Engineer: The target is a cupin from Spirochaetales: MQEKVIDSEMHGFRDVFFSKGWRVAYADYNPLGNDIAAIHKIEKHLETEEVFYLLKGSVCLVTAGQGEAIGPLICHYLKEGTLYVVDKGEWHVGVFHPGSAVLIVENEAESLSNSYELCSKDRESLKKIFI

The starting nanobody, numbered sequentially along its chain, is: QVQLVETGGGLVQAGGSLRLSCAASGNISGIKTMGWYRQAPGKQRELVAAILTSGRTAYADSVQGRFTISRDNAKNAVYLQMNSLTPEDTAVYFCNAKKERSRELGFGIDYWGQGTQVTVSS

Structure prediction before any mutation:
Amino acid sequence: MQEKVIDSEMHGFRDVFFSKGWRVAYADYNPLGNDIAAIHKIEKHLETEEVFYLLKGSVCLVTAGQGEAIGPLICHYLKEGTLYVVDKGEWHVGVFHPGSAVLIVENEAESLSNSYELCSKDRESLKKIFI
Amino acid sequence: QVQLVETGGGLVQAGGSLRLSCAASGNISGIKTMGWYRQAPGKQRELVAAILTSGRTAYADSVQGRFTISRDNAKNAVYLQMNSLTPEDTAVYFCNAKKERSRELGFGIDYWGQGTQVTVSS
């Protein structure tokens, strides 16, 4: 049995436990990476799902369909006690409010991925749906 | 800090084949994924094929079955064999290397080559 302690003084995305084929990561609010003002792109994982579980605070998991190009941006505020699964090939990005954190489970193949640079219009649309 | 050098682009007739090569140098420690993206005029850069150090691969639907990516981990090199080419494959092809997700940014750090033109005539 292993105990894994999350360092509360480091912020952002970090591995908590990494095993063959998968990892558990902790992501908390970081103004440089996941604040609404910092969001400039959205990504999809071609070969694996990604699991999000809210630990505290408020996080919007934004999705934009499974097409070659992004579709409409939809904000899904994570609920306590609910497991959220991003599908293979689904455009997504997490947008965090200050004081928030999620647990993430994902396959090591997450880096077999594509990204899409959000234009000014997309980013303004995102700001309107992020409350 | 990571340099990517691409070779193998050019002009080819429809139905033909090309092989692209890319070698990584510099601060190559921690590269997780290497691959190829392409960009046609007026479009965003899109994934063509990618490969992990383990050999696991992913392909765009439009190239599945026609293109094959391979990797030489000792040389930090990646290759793209492109068969049965069509005019729709015409684009600038970019070599990519990706390190692990950044703690601060939450996504992988990408490195890009300068690109090589592939032109498929009908």

Analyst: Every structure and binding effect here is a computed estimate, not a measurement.

Engineer: The first round puts aspartate in place of the binder's Arg56, lysine in place of Arg103, leucine in place of Phe107 and glutamate in place of Asp110. What happens?

Analyst: Arg56, in CDR2, hydrogen-bonds to the target's Glu47 and Asn107. In CDR3, Arg103 pairs backbones with target Phe13, while Phe107 and, faintly, Asp110 meet target Lys41. The result is a predicted loss. Those contacts disappear, and Asp56 sits near the target's Glu108, where like charges probably repel.

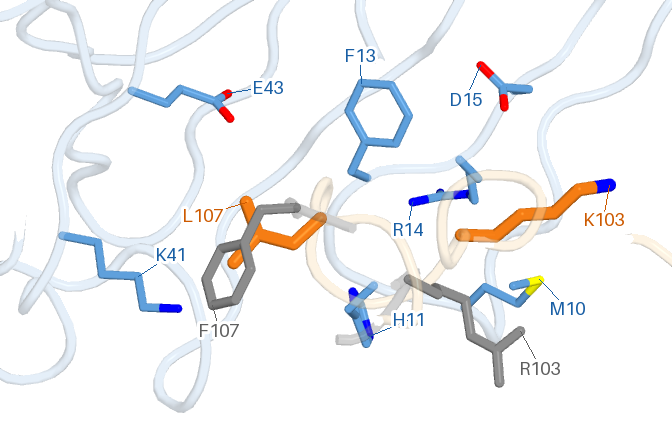
Lysine in place of Arg103 and leucine in place of Phe107 near target Phe13 and Lys41, with old side chains gray, new ones orange and target residues blue. These views use one predicted model apiece and draw its polar contacts as dashes; some don't hold up in repeat predictions, and the text doesn't count them.

Engineer: What about glutamine in place of Lys32 and tyrosine in place of Leu52?

Analyst: Lys32, in CDR1, forms a salt bridge with target Glu110, and Leu52, in CDR2, rests against target Ala109 and Leu112. The pair is expected to reduce affinity sharply. No reliable placement emerges, so lost charge and added bulk are only possible causes.

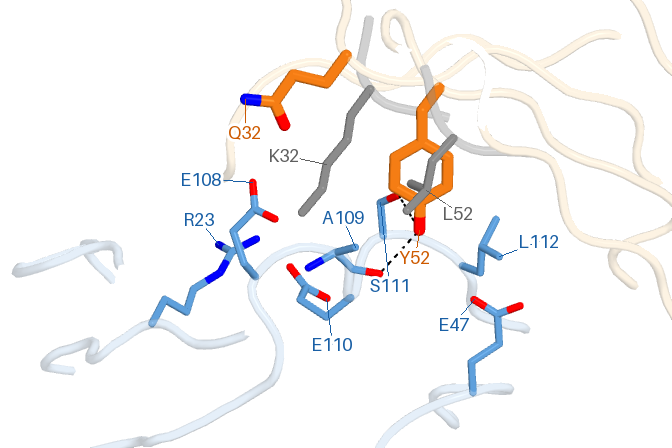
Glutamine in place of Lys32 and tyrosine in place of Leu52, with target Glu110 and Leu112.

Engineer: And threonine in place of Arg56, with alanine in place of Ser102?

Analyst: Besides hydrogen-bonding, Arg56 covers the target's Ala109 and Leu112; Ser102 grazes its Phe13. This scores below the starting design. Ala102 makes no lasting contact, and threonine only brushes Leu112, probably being too short to replace arginine.

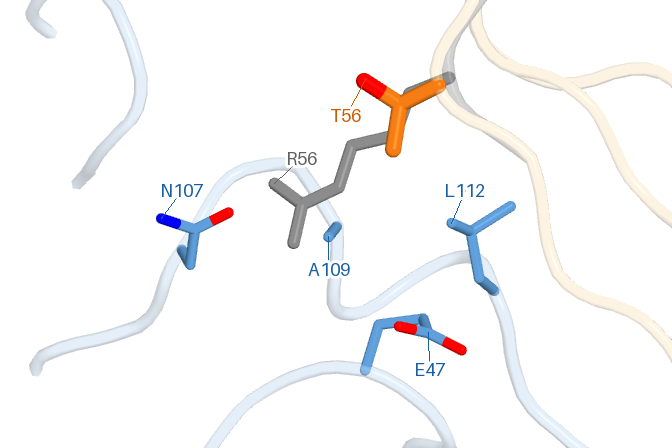
Threonine in place of Arg56, with target Glu47, Asn107 and Leu112.

Engineer: How does serine in place of Thr33 fare, with threonine in place of Leu105?

Analyst: Thr33 hydrogen-bonds to target Ser111, and Leu105 skims target Leu32 and Gly33. This is a predicted gain and becomes the working design. Both new residues touch only lightly, though the binder's Glu104 now meets target Leu32. The contacts don't clearly explain the gain.

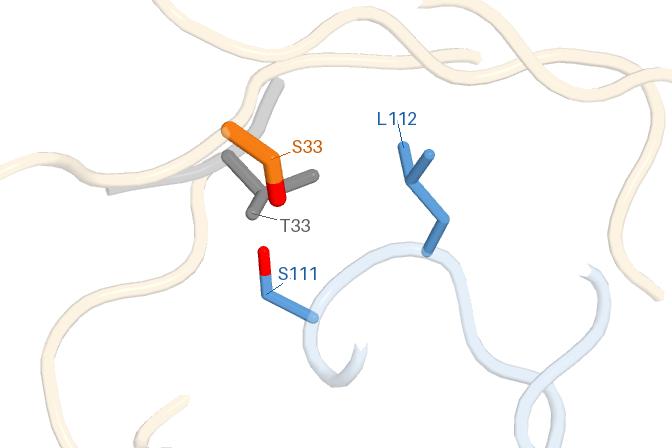
Serine in place of Thr33, with target Ser111 and Leu112.

Engineer: Next come asparagine in place of Ser33, histidine in place of Thr57, phenylalanine in place of Glu104 and tyrosine in place of Phe107.

Analyst: Ser33 grazes the target's Ser111, and Thr57 its Glu47 and Leu112. Glu104 lies against its Leu32, and Phe107 against its Lys41 and Glu43. The set is predicted to diminish binding. The binder shifts and Asn33 gains hydrogen bonds, but Tyr107 loses contact, which may outweigh them.

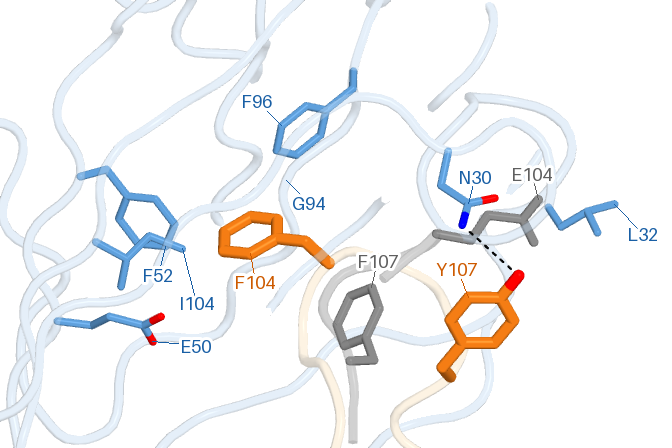
Phenylalanine in place of Glu104 and tyrosine in place of Phe107 near target Asn30 and Leu32, with the old binder overlaid on the new pose.

Engineer: What of isoleucine in place of Leu52 and asparagine in place of Arg101?

Analyst: Leu52 contacts the target's Glu108, Ala109 and Leu112. Arg101, in CDR3, forms salt bridges with its Glu43, Glu50, Glu106 and Glu110. Affinity is expected to fall. The pose moves; isoleucine keeps leucine's partners, but Asn101 retains only target Phe13. Leaving that acidic cluster without a positive partner is the likelier cause.

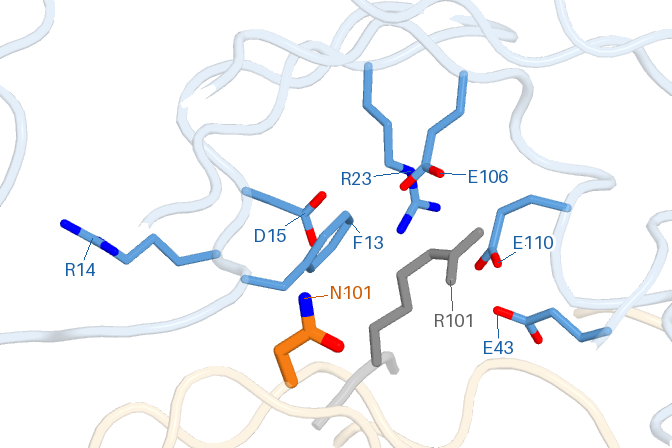
Asparagine in place of Arg101, with target Glu43, Glu106 and Glu110.

Engineer: Then phenylalanine in place of Leu52, methionine in place of Arg56, phenylalanine in place of Tyr59 and glutamine in place of Phe107?

Analyst: Leu52 and Arg56 flank the target's Ala109, with Arg56 also bridging to its Glu47. Tyr59 brushes its Leu46, and Phe107 covers its Lys41 and Glu43. The predicted loss is large. Gln107 keeps its partners and adds a hydrogen bond, but Phe52 holds only target Leu112 and Met56 hardly engages, suggesting a loosened CDR2.

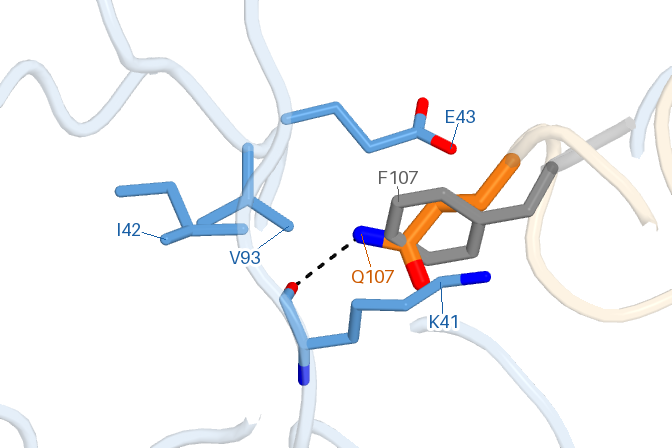
Glutamine in place of Phe107, with target Lys41 and Glu43.

Engineer: Take arginine in place of Gly30, glutamate in place of Lys99, aspartate in place of Gly108 and glutamate in place of Asp110.

Analyst: None of those residues touches the target consistently. The combination is predicted to boost binding, and all four substitutions join the working design. The binder's Glu110 now forms a salt bridge with target Lys41, while Asp108 sits unfavorably near the target's Glu110. The bridge may help, though the same glutamate made none in the first round.

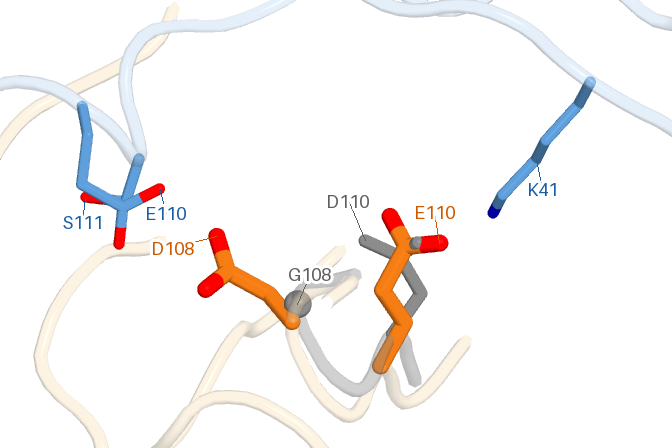
Aspartate in place of Gly108 and glutamate in place of Asp110, with target Lys41 and Glu110.

Engineer: How about asparagine in place of Lys32, glutamine in place of Thr57, methionine in place of Tyr59 and arginine in place of Asp108?

Analyst: Lys32 pairs with the target's Glu110, which Asp108 also approaches; Thr57 and Tyr59 touch only lightly. This scores below the working design. Arg108 gains a salt bridge to that glutamate but nears target Arg23, while Asn32 loses lysine's bridge. Relocating the positive charge apparently doesn't compensate.

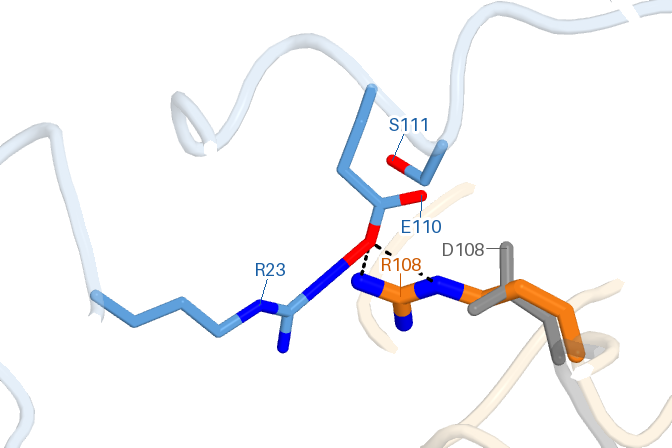
Arginine in place of Asp108, with target Arg23, Glu110 and Ser111.

Engineer: And tyrosine in place of both Ile51 and Ala58, leucine in place of Lys98 and asparagine in place of Thr105?

Analyst: Ala58 nestles against the target's Leu46, Glu47 and Leu112, and Lys98 against its Ser111. Ile51 grazes its Leu112, and Thr105 its Gly33. Predicted binding drops steeply. The complex has no dependable pose; crowding where the small alanine sat is one plausible cause.

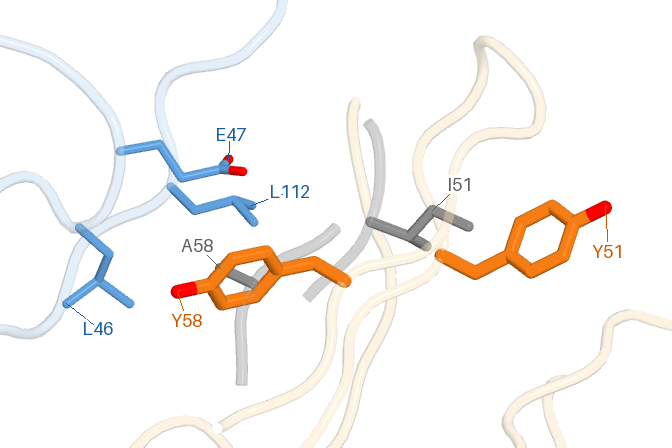
Tyrosine in place of Ile51 and Ala58, with target Leu46, Glu47 and Leu112.

Engineer: What does glutamine in place of Ala58 do, with tyrosine in place of Ser102?

Analyst: Ala58 occupies that same niche, and Ser102 skims target Phe13. It is another large predicted loss. Again the binder's position is uncertain, consistent with little room at 58, although the tyrosine could contribute.

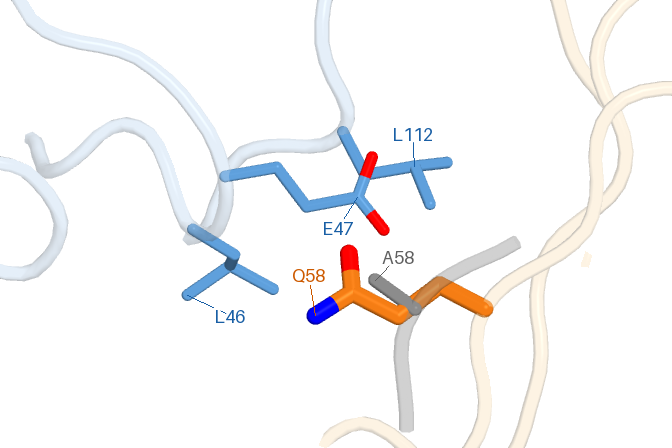
Glutamine in place of Ala58, with target Leu46, Glu47 and Leu112.

Engineer: Consider arginine in place of Lys32, alanine in place of Leu52, and serine in place of both Ala58 and Arg101.

Analyst: Lys32 and Arg101 engage target glutamates, while Leu52 and Ala58 share target Leu112. This scores far below the working design. Both charged positions lose their salt bridges, and Ala52 and Ser58 make thinner contact, so charge pairing and nonpolar fit probably suffer together.

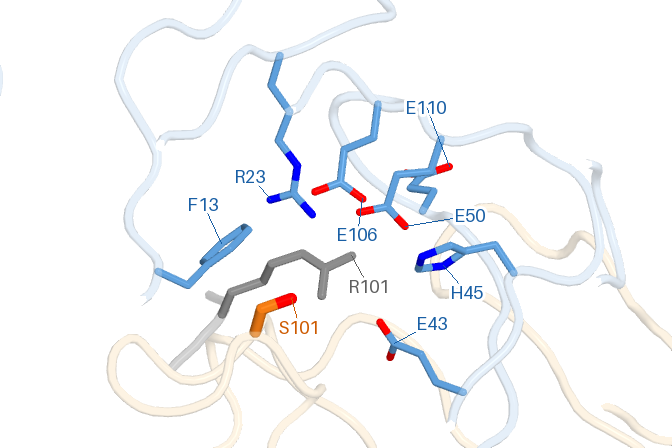
Serine in place of Arg101, with target Glu43, Glu50, Glu106 and Glu110.

Engineer: Now phenylalanine in place of Ser33, methionine in place of Leu52, and isoleucine in place of both Arg103 and Gly106?

Analyst: Ser33 brushes the target's Ser111, and Leu52 lies along its Glu108, Ala109 and Leu112. Arg103 meets its Met10 and Phe13, and Gly106 grazes the latter. Affinity is expected to fall substantially. Phe33 and Ile103 actually broaden their contacts, but the binder's Lys32 leaves target Ser111 and its Gln44 leaves target Glu117. Added bulk may disturb the overall fit.

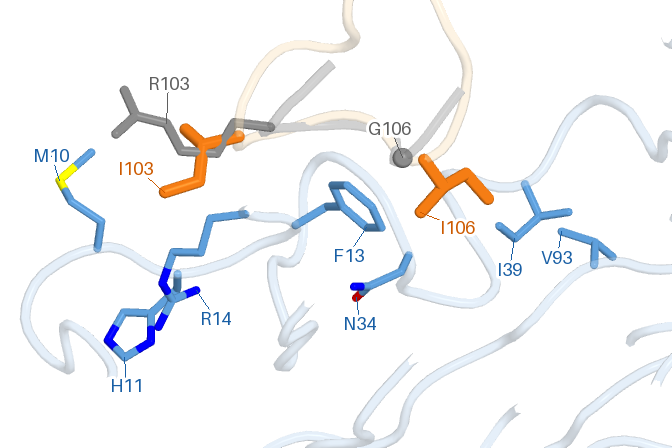
Isoleucine in place of Arg103 and Gly106, with target Met10, Phe13 and Val93.

Engineer: What about just arginine in place of Lys32 and phenylalanine in place of Leu52?

Analyst: Lys32 bridges to target Glu110, near Leu52's patch. The pair is predicted to diminish binding. Arginine keeps the charge but loses the bridge, and Phe52 trades the target's Glu108 and Ala109 for its Glu110 and Ser111. Shape seems to matter as well as charge.

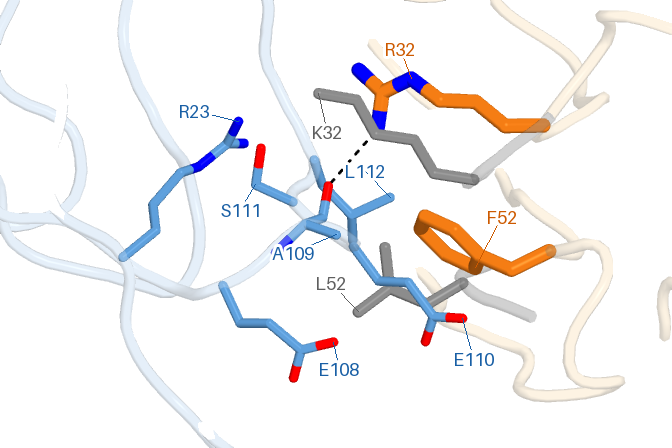
Arginine in place of Lys32 and phenylalanine in place of Leu52, with target Ala109, Glu110 and Leu112.

Engineer: And phenylalanine in place of Arg56, with arginine in place of Lys98?

Analyst: Arg56 bonds to the target's Glu47 and Asn107 and covers its Ala109 and Leu112; Lys98 rests on its Ser111. The outcome is a predicted loss. Arg98 adds a hydrogen bond to target Ser113. Phe56 keeps nonpolar contact, but its ring cannot replace arginine's hydrogen bonds, a likely cost.

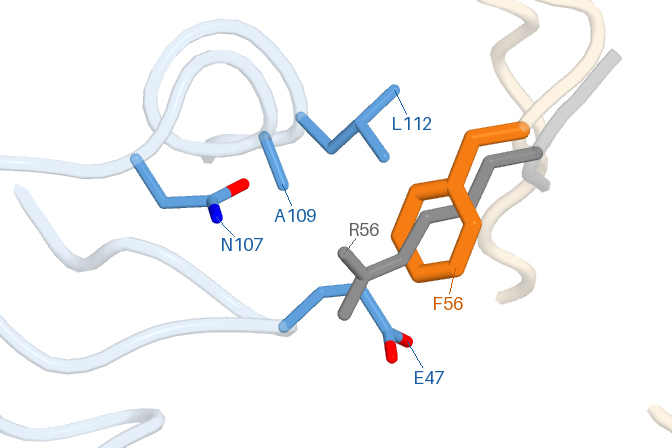
Phenylalanine in place of Arg56, with target Glu47, Asn107, Ala109 and Leu112.

Engineer: Next are serine in place of Leu52, lysine in place of Ser54, glutamine in place of Lys98 and glycine in place of Glu104.

Analyst: Leu52 covers the target's Ala109 and Leu112, and Ser54 skims its Glu108. Lys98 meets its Ser111, and Glu104 its Leu32. These are expected to reduce affinity greatly. The binder repositions, Ser52 scarcely touches, and Lys32 loses its salt bridge. Losing leucine's nonpolar surface may unseat CDR2.

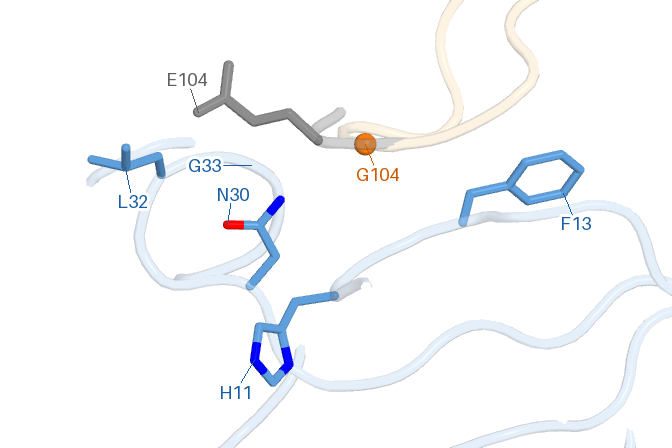
Glycine in place of Glu104, with target Phe13, Asn30 and Leu32.

Engineer: How does valine in place of Ala58 fare, with leucine in place of Thr105?

Analyst: Ala58 fits against the target's Leu46, Glu47 and Leu112, and Thr105 grazes its Gly33. Predicted binding falls heavily, with no trustworthy placement. Leucine at 105 allowed a defined complex in the starting design, so even valine is probably too bulky at 58.

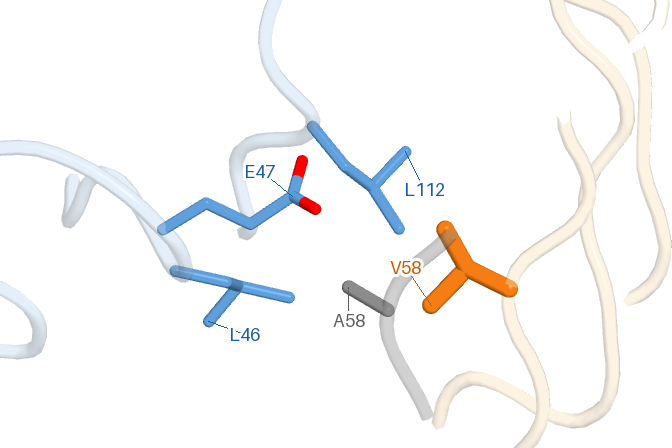
Valine in place of Ala58, with target Leu46, Glu47 and Leu112.

Engineer: And tryptophan in place of Arg56, with asparagine in place of Asp108?

Analyst: Arg56 bonds to target Glu47 and Asn107, while Asp108 faces the like-charged target Glu110. The pair is expected to enhance affinity and is kept. Trp56 spreads over the target's Glu47, Asn107, Ala109 and Leu112 and, unlike phenylalanine, hydrogen-bonds to Glu47. Asn108 replaces repulsion with a hydrogen bond to target Glu110. Either or both could explain the gain.

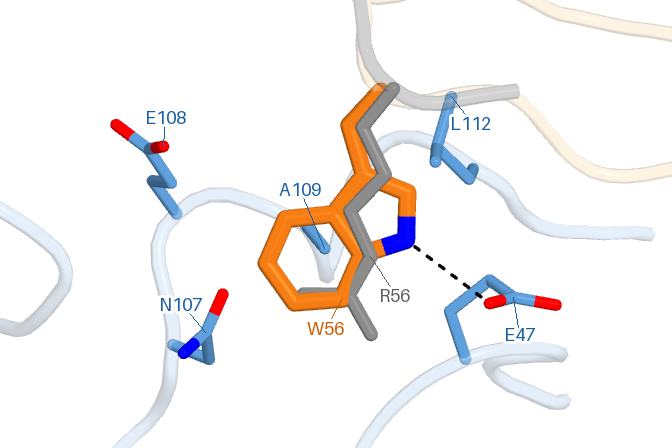
Tryptophan in place of Arg56, with target Glu47, Asn107, Ala109 and Leu112.

Engineer: Which design is best overall?

Analyst: That one, which scores far above the start and has a confidently predicted interface. It carries Arg30, Ser33, Trp56, Glu99, Thr105, Asn108 and Glu110: QVQLVETGGGLVQAGGSLRLSCAASGNISRIKSMGWYRQAPGKQRELVAAILTSGWTAYADSVQGRFTISRDNAKNAVYLQMNSLTPEDTAVYFCNAKEERSRETGFNIEYWGQGTQVTVSS

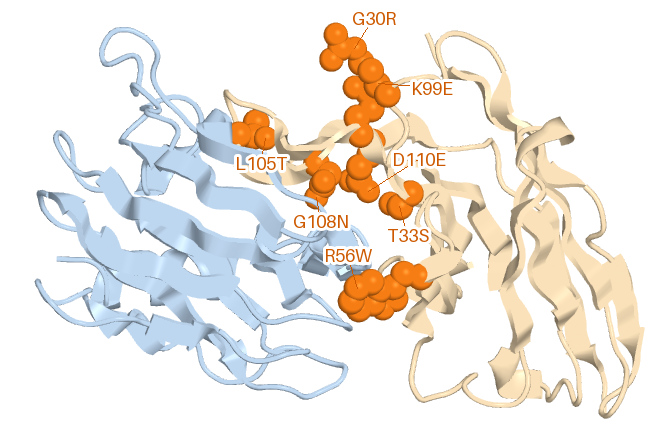
The whole final complex, with the target pale blue, the binder pale orange and side chains that differ from the start as orange spheres.

Engineer: So what does this target want from a binder?

Analyst: Substitutions always came in groups, so individual preferences are inferred. The predictions favor positive charge aimed at the target's glutamates: arginine at binder position 101, and lysine specifically at 32. Neutral, polar asparagine suits 108, while phenylalanine at 107 and glutamate at 110 serve target Lys41.

Around target Leu112, they favor a close CDR2 fit: leucine at 52, little alanine at 58, and at 56 a large side chain that can also hydrogen-bond, such as tryptophan. Framework Tyr37, Gln44 and Leu47 hold the target's stretch from Ser113 to Glu117.

The changes to avoid are enlarging 58, reshaping 52, putting short or acidic residues at 56, and removing the charge at 32 or 101. Extra contacts elsewhere seldom make up for those in the predictions.